# Side-chain replacements in a minibinder against an ABC transporter domain-containing protein

Target sequence: MITVEHLTKCYGDFMAVSDLSFEIDEGHVYGFLGPNGAGKSTTMNIMAGCLSATEGKVIIDGHDIFEEPEKAKKLIGYLPEQPPLYMNETPVEYLKFVGAAKGLKGRELQRQVEEVIGQVRIDEVKNRLISKLSKGYRQRVGIAQALLGNPKVIILDEPTVGLDPIQIIEIRDLIKELGQTHTVILSSHILSEVQAVCGKVLIIARGKLAAFDEPENLEKLMLASNGITFTAEATGEDAARILSAMKSVTEWTFEDKGDGTVEIHAKTEDSNSRDICRRLFFAFAAEGKAILSMTSKKANLEDVFIELTEGESGVERSGDREEQDIPAVADDAGNTQDFRKTEDSGSAEDSGNAENSGNMQEAGNAENSGSDSAESEGTDE

Starting minibinder: MELEEILKVFEKRAKEEGLDKDSAKYNYSKVYIFLFGRGVLIEDEEEANEFIDESFEFVEEYLSE

Here is the predicted structure of the unmutated complex.
Amino acid sequence: MITVEHLTKCYGDFMAVSDLSFEIDEGHVYGFLGPNGAGKSTTMNIMAGCLSATEGKVIIDGHDIFEEPEKAKKLIGYLPEQPPLYMNETPVEYLKFVGAAKGLKGRELQRQVEEVIGQVRIDEVKNRLISKLSKGYRQRVGIAQALLGNPKVIILDEPTVGLDPIQIIEIRDLIKELGQTHTVILSSHILSEVQAVCGKVLIIARGKLAAFDEPENLEKLMLASNGITFTAEATGEDAARILSAMKSVTEWTFEDKGDGTVEIHAKTEDSNSRDICRRLFFAFAAEGKAILSMTSKKANLEDVFIELTEGESGVERSGDREEQDIPAVADDAGNTQDFRKTEDSGSAEDSGNAENSGNMQEAGNAENSGSDSAESEGTDE
Amino acid sequence: MELEEILKVFEKRAKEEGLDKDSAKYNYSKVYIFLFGRGVLIEDEEEANEFIDESFEFVEEYLSE
């Protein structure tokens, strides 16, 4: 079990994470979702023991990561966005080093290395240089290193980034399998990946917890956003008259298309979209008005995400995706899609920095040791 | 201290000490730092350098086996 209590992280006047509280139960796959700058990576880094907090607690299986960091960190396997691989070694050689660094020795080290190689299904390439592996195989090696030491919690930062569609499916399946015996926490900026893999989703916006539930339950919260869009051969006046007589339609707007038709966006509280569509059809037909097209819209996780991340907020930068965490701010570092600046009233050097980005990019650069091998190289930079 | 900052300190140290970027010592030390160099334990550059010394010592011992 992981407990986060009133977690706050400040970089000067900028609050990357503000009073964040939640609990993660054992044995699920949890997704951290949020726009760049929302506090997602900051929160994950603090939970992984990679970053200290300004205030609050993180307790993992009864151990406070700030008071007992060594004990808590033995419970955690971590895969950063750029896997820390040694390209001139084989997976076997690399995993033996990682296991030794985690304190494994002798036969237990050998046993765990064999076990994790099997778990991530890299047996057939385990003796090839990592530099010769596809990006998908390199990602599997990175997951294998996180499994060494038999941790209870696996934290995966953007585990499918940069992979082709087949490799993504394979990594998803692996993550689902790991979730049967571990607590898995992953970040992704791709909603479909989170929806495909995670049993529960944390949505973080503007440094705060916006939602924490199963994707299905989150979609149900957006039932009032269900609607039907249709085009009718009618005037706006006729459409309004017809719609106002229908009790199932709570509100509507329309746009005159200028060609004798009107496009109507009707909202309904009735979740049975087929029934509403049927009633609209007959209501307009009874008035001699043809409906030329009709589309029902059901809220999905993307709609939930947009609603929760772009809604009104106490943070001045509402709706701004420009970021923040900068650490991204990692100023030095550079530049992310997340953001910088802020309204901290111009603290003198509000270097709104992109400070965390360079770190991530530097790691990426290291792989470029002169390879042209076809696909696994992808591009960097 | 963030991992990125710790890695910058490492790169500076590696350059000053003339470590070959293709060497096992450089690469395994970098792996060690990626895995264990965390701000929960490392709050300033002095502590980062102590941790980097730890990584060098561990790697040197590992490679001597």
């Amino acid at each position: 079990m992981i407990t986060v209590e009133h977690l706050t992280k400040c970089y000067g006047d900028f609050m990357a994470v503000s009073d964040l509280s939640f609990e993660i139960d054992e044995g699920h796959v949890y997704g951290f979702l949020g726009p760049n700058g929302a506090g997602k990576s900051t929160t994950m880094n603090i939970m992984a023991g990679c970053l200290s907090a300004t205030e609050g607690k993180v307790i993992i299986d009864g151990h406070d990561i700030f008071e007992e960091p060594e004990k808590a960190k033995k419970l955690i396997g971590y895969l950063p966005e750029q896997p820390p691989l040694y390209m001139n070694e084989t997976p076997v050689e690399y995993l033996k080093f990682v296991g030794a660094a985690k304190g494994l020795k002798g036969r237990e080290l050998q046993r765990q290395v064999e076990e994790v190689i099997g778990q991530v299904r890299i047996d057939e390439v385990k003796n090839r240089l990592i530099s010769k592996l596809s990006k998908g195989y390199r990602q599997r090696v990175g997951i294998a290193q996180a499994l060494l030491g038999n941790p209870k919690v696996i934290i995966l930062d953007e585990p499918t980034v940069g992979l082709d569609p087949i490799q993504i499916i394979e990594i998803r399946d692996l993550i689902k399998e790991l979730g049967q015996t571990h607590t898995v926490i992953l970040s992704s900026h791709i909603l479909s990946e989170v929806q495909a893999v995670c049993g529960k989703v944390l949505i973080i916006a503007r440094g705060k917890l916006a939602a924490f539930d199963e994707p299905e339950n989150l979609e149900k919260l957006m039932l009032a956003s269900n609607g039907i869009t249709f085009t009718a051969e009618a005037t706006g006046e006729d459409a309004a008259r017809i719609l106002s007589a229908m009790k199932s339609v709570t509100e509507w707007t329309f746009e005159d298309k200028g060609d004798g038709t009107v496009e109507i966006h009707a909202k309904t509280e009735d979740s049975n979209s087929r029934d509403i569509c049927r009633r609209l059809f007959f209501a307009f037909a009874a008035e001699g008005k043809a409906i030329l097209s009709m589309t029902s819209k059901k809220a999905n996780l993307e709609d939930v995400f947009i609603e929760l991340t772009e809604g009104e907020s106490g943070v001045e930068r509402s709706g701004d995706r420009e970021e923040q965490d900068i650490p991204a701010v990692a100023d030095d570092a550079g530049n992310t899609q997340d953001f910088r600046k802020t309204e901290d009233s111009g603290s003198a050097e509000d270097s709104g920095n992109a400070e965390n980005s360079g770190n991530m990019q530097e790691a990426g650069n290291a792989e470029n040791s002169g390879s042209d091998s076809a696909e696994s190289e992808g591009t960097d930079e | 201290m963030e991992l990125e900052e710790i890695l910058k300190v490492f790169e500076k140290r590696a350059k000053e000490e003339g470590l070959d970027k293709d060497s096992a010592k450089y690469n395994y030390s970098k792996v060690y730092i990626f895995l264990f160099g965390r701000g929960v334990l490392i709050e300033d550059e002095e502590e980062a350098n102590e941790f980097i010394d730890e990584s060098f010592e561990f790697v040197e011992e590992y490679l001597s086996e």

Every complex described here is a computed model, and every binding outcome is a prediction rather than a measurement.

## Trial 1: p.Leu35Phe and p.Leu41Ile

The calculation disfavors p.Leu35Phe with p.Leu41Ile. In the binder's second helix, Leu35 packs against target Val98, whereas Phe35 meets target Pro84 and Gln145 in a shifted pose. In the following loop, Ile41 loses the contact Leu41 makes with target Pro69. Both replacements remain hydrophobic, so shape is the likelier problem. The starting design remains the parent sequence.

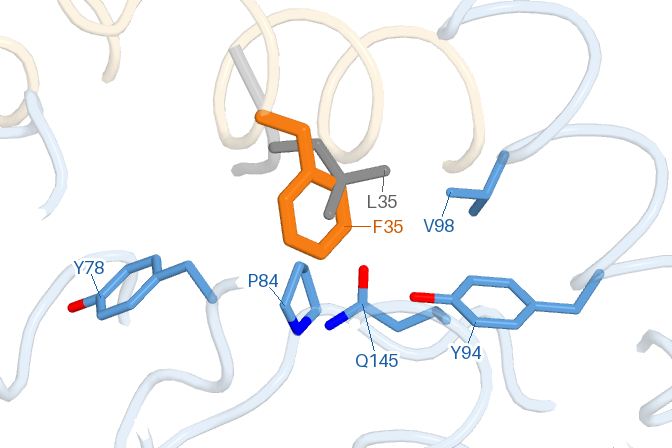
Replacement p.Leu35Phe near target Pro84, Val98 and Gln145, with the old side chain gray, the new one orange and target residues blue. Each close-up shows one of several predicted models, with close polar atoms joined by dashes; the text goes by what most predictions agree on, which may be fewer bonds.

## Trial 2: p.Tyr28Phe and p.Val31Phe

Together, p.Tyr28Phe and p.Val31Phe are strongly disfavored. In the parent's second helix, Tyr28 lies against target Tyr86, Glu89 and Phe97 and hydrogen-bonds to Glu89, while Val31 touches target Tyr94 and Phe97. The variant has no reliable pose from which to read contacts. Removing the hydroxyl at 28 and adding bulk at 31 are both plausible causes.

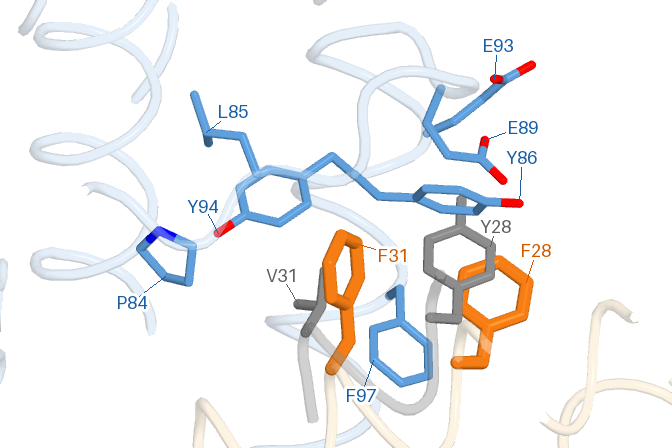
Replacements p.Tyr28Phe and p.Val31Phe with target Tyr86, Glu89, Tyr94 and Phe97.

## Trial 3: p.Val31Tyr and p.Gly39Ile

The pair p.Val31Tyr and p.Gly39Ile is also heavily disfavored. Tyr31 keeps valine's partners and adds target Pro84. In the loop, Gly39 only grazes target Gly49 and Cys50, while Ile39 rests on target Pro69, Ala72 and Lys73. The added contacts do not explain the result, although the pose moves, perhaps to accommodate the larger side chains.

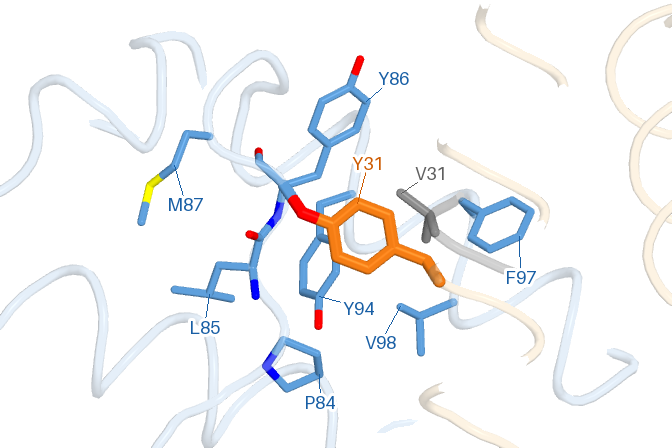
Replacement p.Val31Tyr among target Pro84, Tyr94 and Phe97.

## Trial 4: p.Glu4Tyr and p.Phe58His

With p.Glu4Tyr and p.Phe58His, the calculation disfavors the variant. Glu4, in the binder's first helix, has no persistent contact, and Tyr4 merely brushes target Cys50. In the third helix, Phe58 covers target Phe97, Ala100 and Ala101, but His58 retains only Phe97, and the pose shifts. The smaller, more polar ring probably suits this nonpolar patch less well.

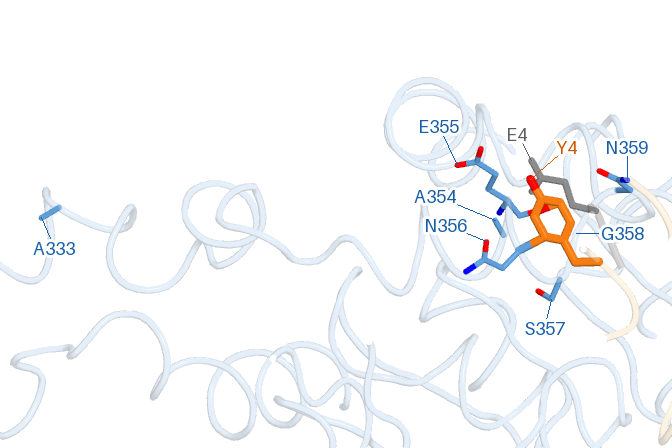
Replacement p.Glu4Tyr with target Ala333 and the stretch from Ala354 to Asn359.

## Trial 5: p.Lys25Phe and p.Phe36Gln

The calculation favors p.Lys25Phe with p.Phe36Gln, both in the second helix. Neither residue at 25 makes steady contact with the target. Phe36 packs against target Ala101 and Lys102, whereas Gln36 hydrogen-bonds to the backbone of Ala101 and, through both side chain and backbone, to target Lys73. Binder Arg38 also gains hydrogen bonds to the backbone of target Lys73 and Ile76.

An amide can both donate and accept hydrogen bonds, so this polar network is a plausible source of the gain, though an indirect effect of Phe25 cannot be excluded. Both replacements enter the parent sequence.

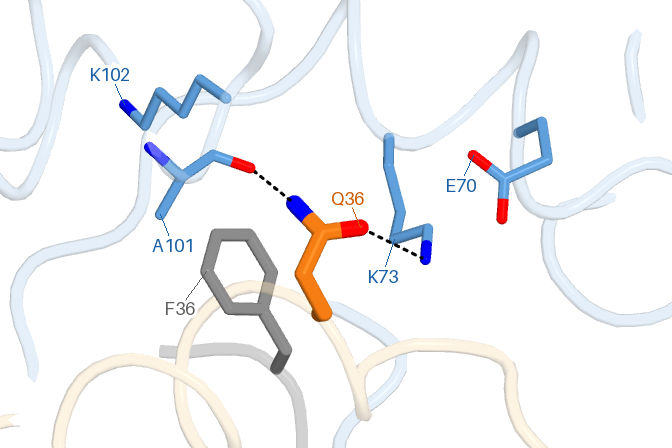
Replacement p.Phe36Gln beside target Lys73, Ala101 and Lys102.

## Trial 6: p.Arg38Asn and p.Phe58Leu

Combining p.Arg38Asn with p.Phe58Leu is strongly disfavored. From the binder's loop, Arg38 hydrogen-bonds to the backbone of target Ala48, Lys73 and Ile76 and lies along Gly49, Cys50, Lys73 and Tyr78. The shorter Asn38 keeps only the Ala48 bond and the Cys50 contact. Leu58 loses steady contact altogether, suggesting that hydrophobicity without phenylalanine's reach is insufficient. Either loss could account for the outcome.

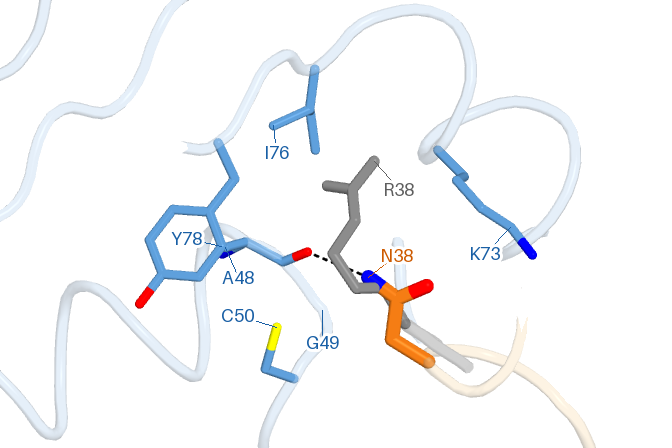
Replacement p.Arg38Asn with target Ala48, Cys50, Lys73, Ile76 and Tyr78.

## Trial 7: p.Tyr32Leu and p.Phe34Leu

The second-helix replacements p.Tyr32Leu and p.Phe34Leu are disfavored by a wide margin. Tyr32 spans target Phe97 and Ala101, but Leu32 touches only Phe97. Phe34 meets target Tyr78, Pro80 and Pro84, but Leu34 only Pro84. The pose shifts, and binder Glu2 and Asp22 lose their respective hydrogen bonds to target Ser52 and Tyr86. The broad rings may help seat the whole binder.

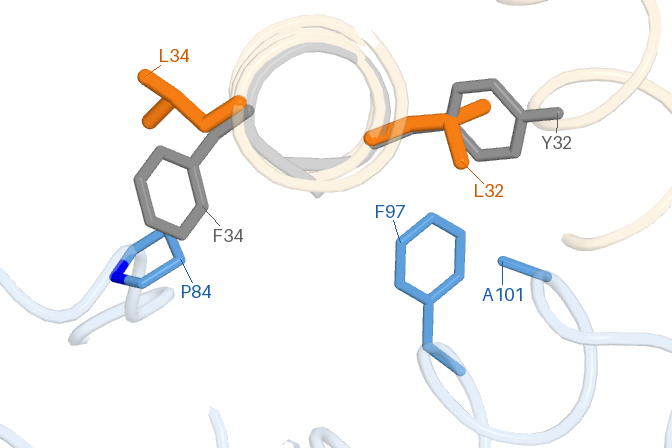
Replacements p.Tyr32Leu and p.Phe34Leu near target Pro84, Phe97 and Ala101, with the old binder laid onto the new pose.

## Trial 8: p.Tyr28Thr and p.Arg38Val

The calculation strongly disfavors p.Tyr28Thr with p.Arg38Val. Thr28 still touches target Phe97 but gives up Tyr86 and Glu89, presumably because it is too short. Val38 packs against target Ile76 and Tyr78, yet its side chain cannot supply arginine's hydrogen bonds. The bonds from binder Glu2 and Asp22 disappear again, and the parent sequence is retained.

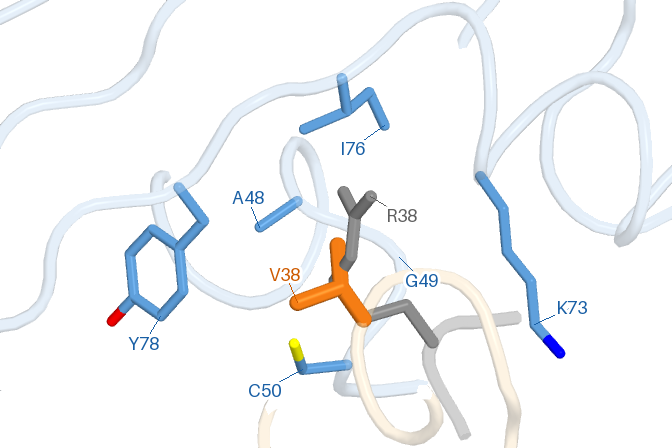
Replacement p.Arg38Val with target Ala48, Lys73, Ile76 and Tyr78.

## Trial 9: p.Val31Met and p.Phe34Met

Introducing p.Val31Met and p.Phe34Met is likewise strongly disfavored. Met31 touches the same target residues as valine, Tyr94 and Phe97. Met34, like leucine before it, holds target Pro84 but loses Tyr78 and Pro80, and binder Tyr32 slips off target Phe97. The repeated loss suggests that position 34 needs a flat ring, although methionine's flexibility at 31 may also be costly.

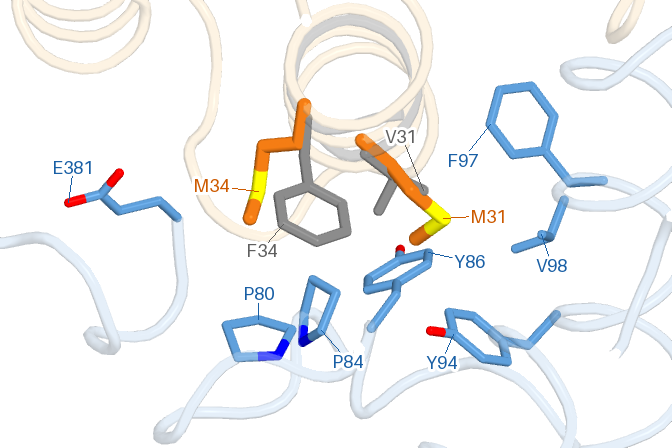
Replacements p.Val31Met and p.Phe34Met near target Pro80, Pro84, Tyr94 and Phe97.

## Trial 10: p.Ser23Val and p.Val31Phe

The variant carrying p.Ser23Val and p.Val31Phe is heavily disfavored. The parent's Ser23, in a loop, makes only glancing contact with target Tyr86, while Val31 sits against target Tyr94 and Phe97. No dependable pose emerges for the variant. Phe31 has now given this result with different companions, which suggests that its ring is too bulky for the site.

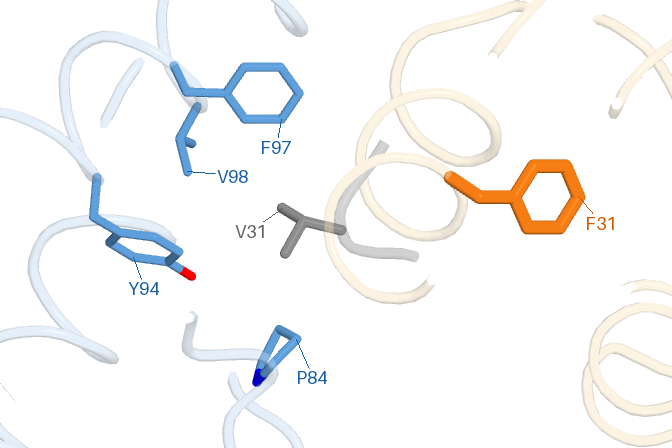
Replacement p.Val31Phe near target Pro84, Tyr94, Phe97 and Val98, with the variant laid onto the earlier design's pose.

## Trial 11: p.Asp22Ser and p.Val59Tyr

The calculation is essentially indifferent to p.Asp22Ser with p.Val59Tyr. Loop residue 22 bonds to target Tyr86 through its backbone, which serine does just as aspartate does. In the third helix, Tyr59 touches target Phe97, as valine does. Binder Tyr28 gains target Tyr94, while binder Tyr32 loses target Ala101. Both positions appear tolerant, and the parent sequence stays unchanged.

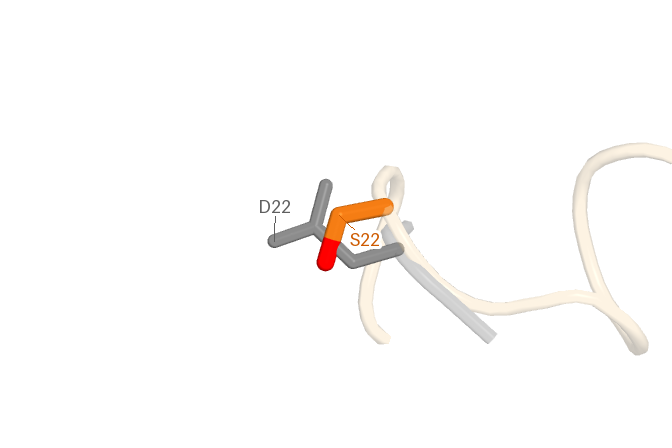
Replacement p.Asp22Ser, with no target residue close enough to be drawn.

## Trial 12: p.Glu4Trp and p.Val31Ile

Pairing p.Glu4Trp with p.Val31Ile is favored by the calculation. Glu4 scarcely reaches target Cys50, but Trp4 packs against target Cys50, Tyr78 and Phe339 and hydrogen-bonds to Asn45. Its indole offers a broad surface and a hydrogen-bond donor, making contacts that Tyr4 does not achieve.

Ile31 keeps target Tyr94 and Phe97 and adds Tyr86. It preserves valine's beta branch while adding one carbon, which may fill the site without crowding it. The two contributions cannot be separated, and both replacements join the parent sequence.

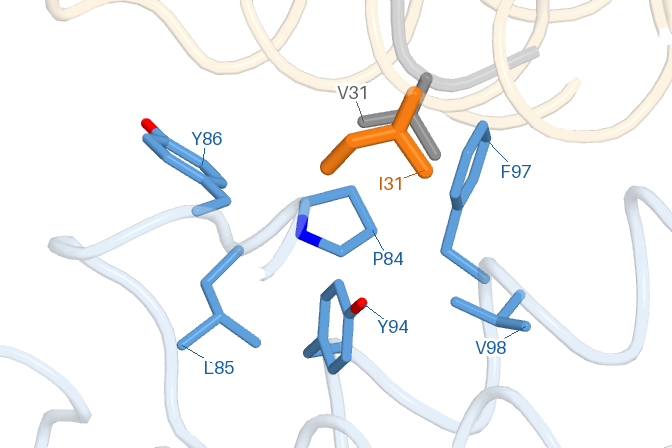
Replacement p.Val31Ile among target Tyr86, Tyr94 and Phe97.

## Trial 13: p.Gln36Thr and p.Leu41Trp

The replacements p.Gln36Thr and p.Leu41Trp are neither favored nor disfavored to any clear degree. Thr36 keeps its backbone bond to target Lys73 but lacks glutamine's side-chain bonds. Leu41 touches target Phe66, whereas Trp41 also covers target Gly49, Leu51 and Ser52 and bonds to the Phe66 backbone. A gain may offset a loss, or both may matter little. Neither replacement is carried forward.

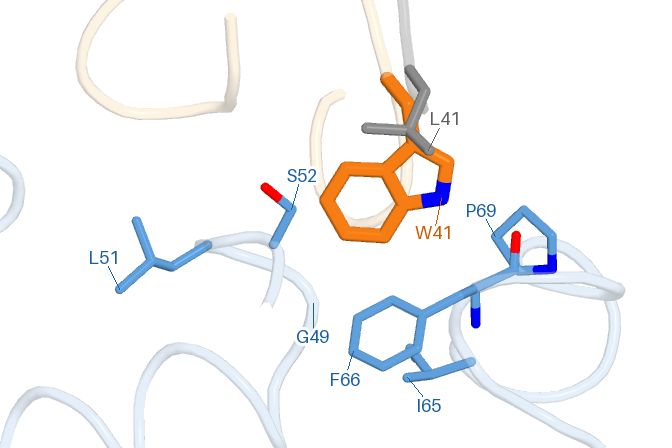
Replacement p.Leu41Trp beside target Gly49, Leu51, Ser52 and Phe66.

## Trial 14: p.Trp4Glu and p.Gln36Tyr

The calculation strongly disfavors p.Trp4Glu with p.Gln36Tyr. Restoring glutamate removes the contacts with target Asn45, Cys50, Tyr78 and Phe339. Tyr36 packs against target Ala101 and bonds to its backbone, but no longer bonds to target Lys73. Binder Arg38 also loses its bonds to the backbone of target Lys73 and Ile76, which are likewise absent with Phe36. A ring at 36 may therefore hinder this network, though the loss of Trp4 could explain much of the decline.

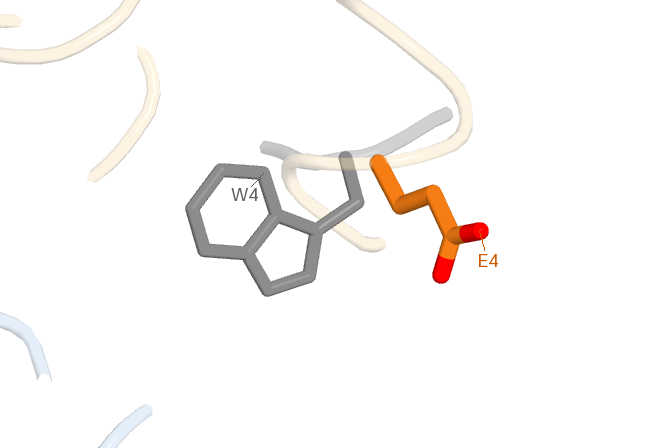
Replacement p.Trp4Glu, with the old binder laid onto the new pose and no target residue close enough to be drawn.

## The final design

The best design comes from trial 12 and carries p.Glu4Trp, p.Lys25Phe, p.Val31Ile and p.Phe36Gln. The calculation strongly favors it over the starting design and models its interface with confidence.

Final sequence: MELWEILKVFEKRAKEEGLDKDSAFYNYSKIYIFLQGRGVLIEDEEEANEFIDESFEFVEEYLSE

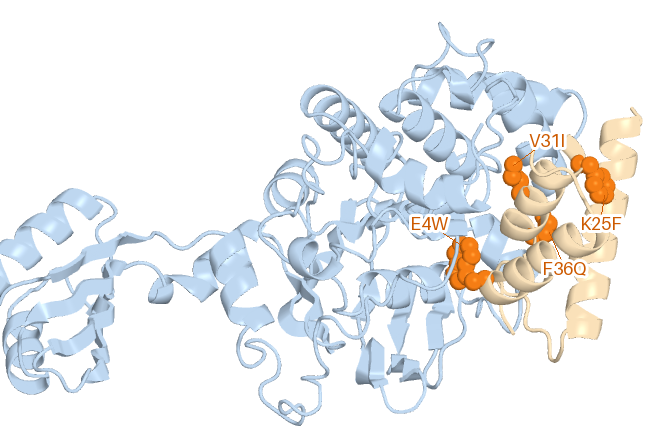
The whole final complex, with the target pale blue, the binder pale orange and side chains that differ from the start shown as orange spheres.

## What the target wants from a binder

Because every trial pairs two replacements, preferences at single positions are inferences. Against target Tyr86, Tyr94, Phe97, Ala100 and Ala101, the predictions favor aromatic side chains at binder positions 28, 32 and 58, with a compact, beta-branched residue at 31. Tyr28 adds a hydrogen bond to target Glu89, and binder Leu35 and Tyr62 extend the packing. Around target Tyr78, the predictions favor binder Phe34 and Trp4.

Near target Ala48, Lys73 and Ile76, they favor a long hydrogen-bond donor, binder Arg38, supported by a nonaromatic polar residue at 36, either glutamine or possibly threonine. Binder positions 22 and 59 appear more permissive, and 41 can accommodate tryptophan.

The predictions argue against aromatic residues or methionine at binder position 31, against shortening Arg38 or Tyr28, and against exchanging the rings at 32, 34 and 58 for aliphatic chains.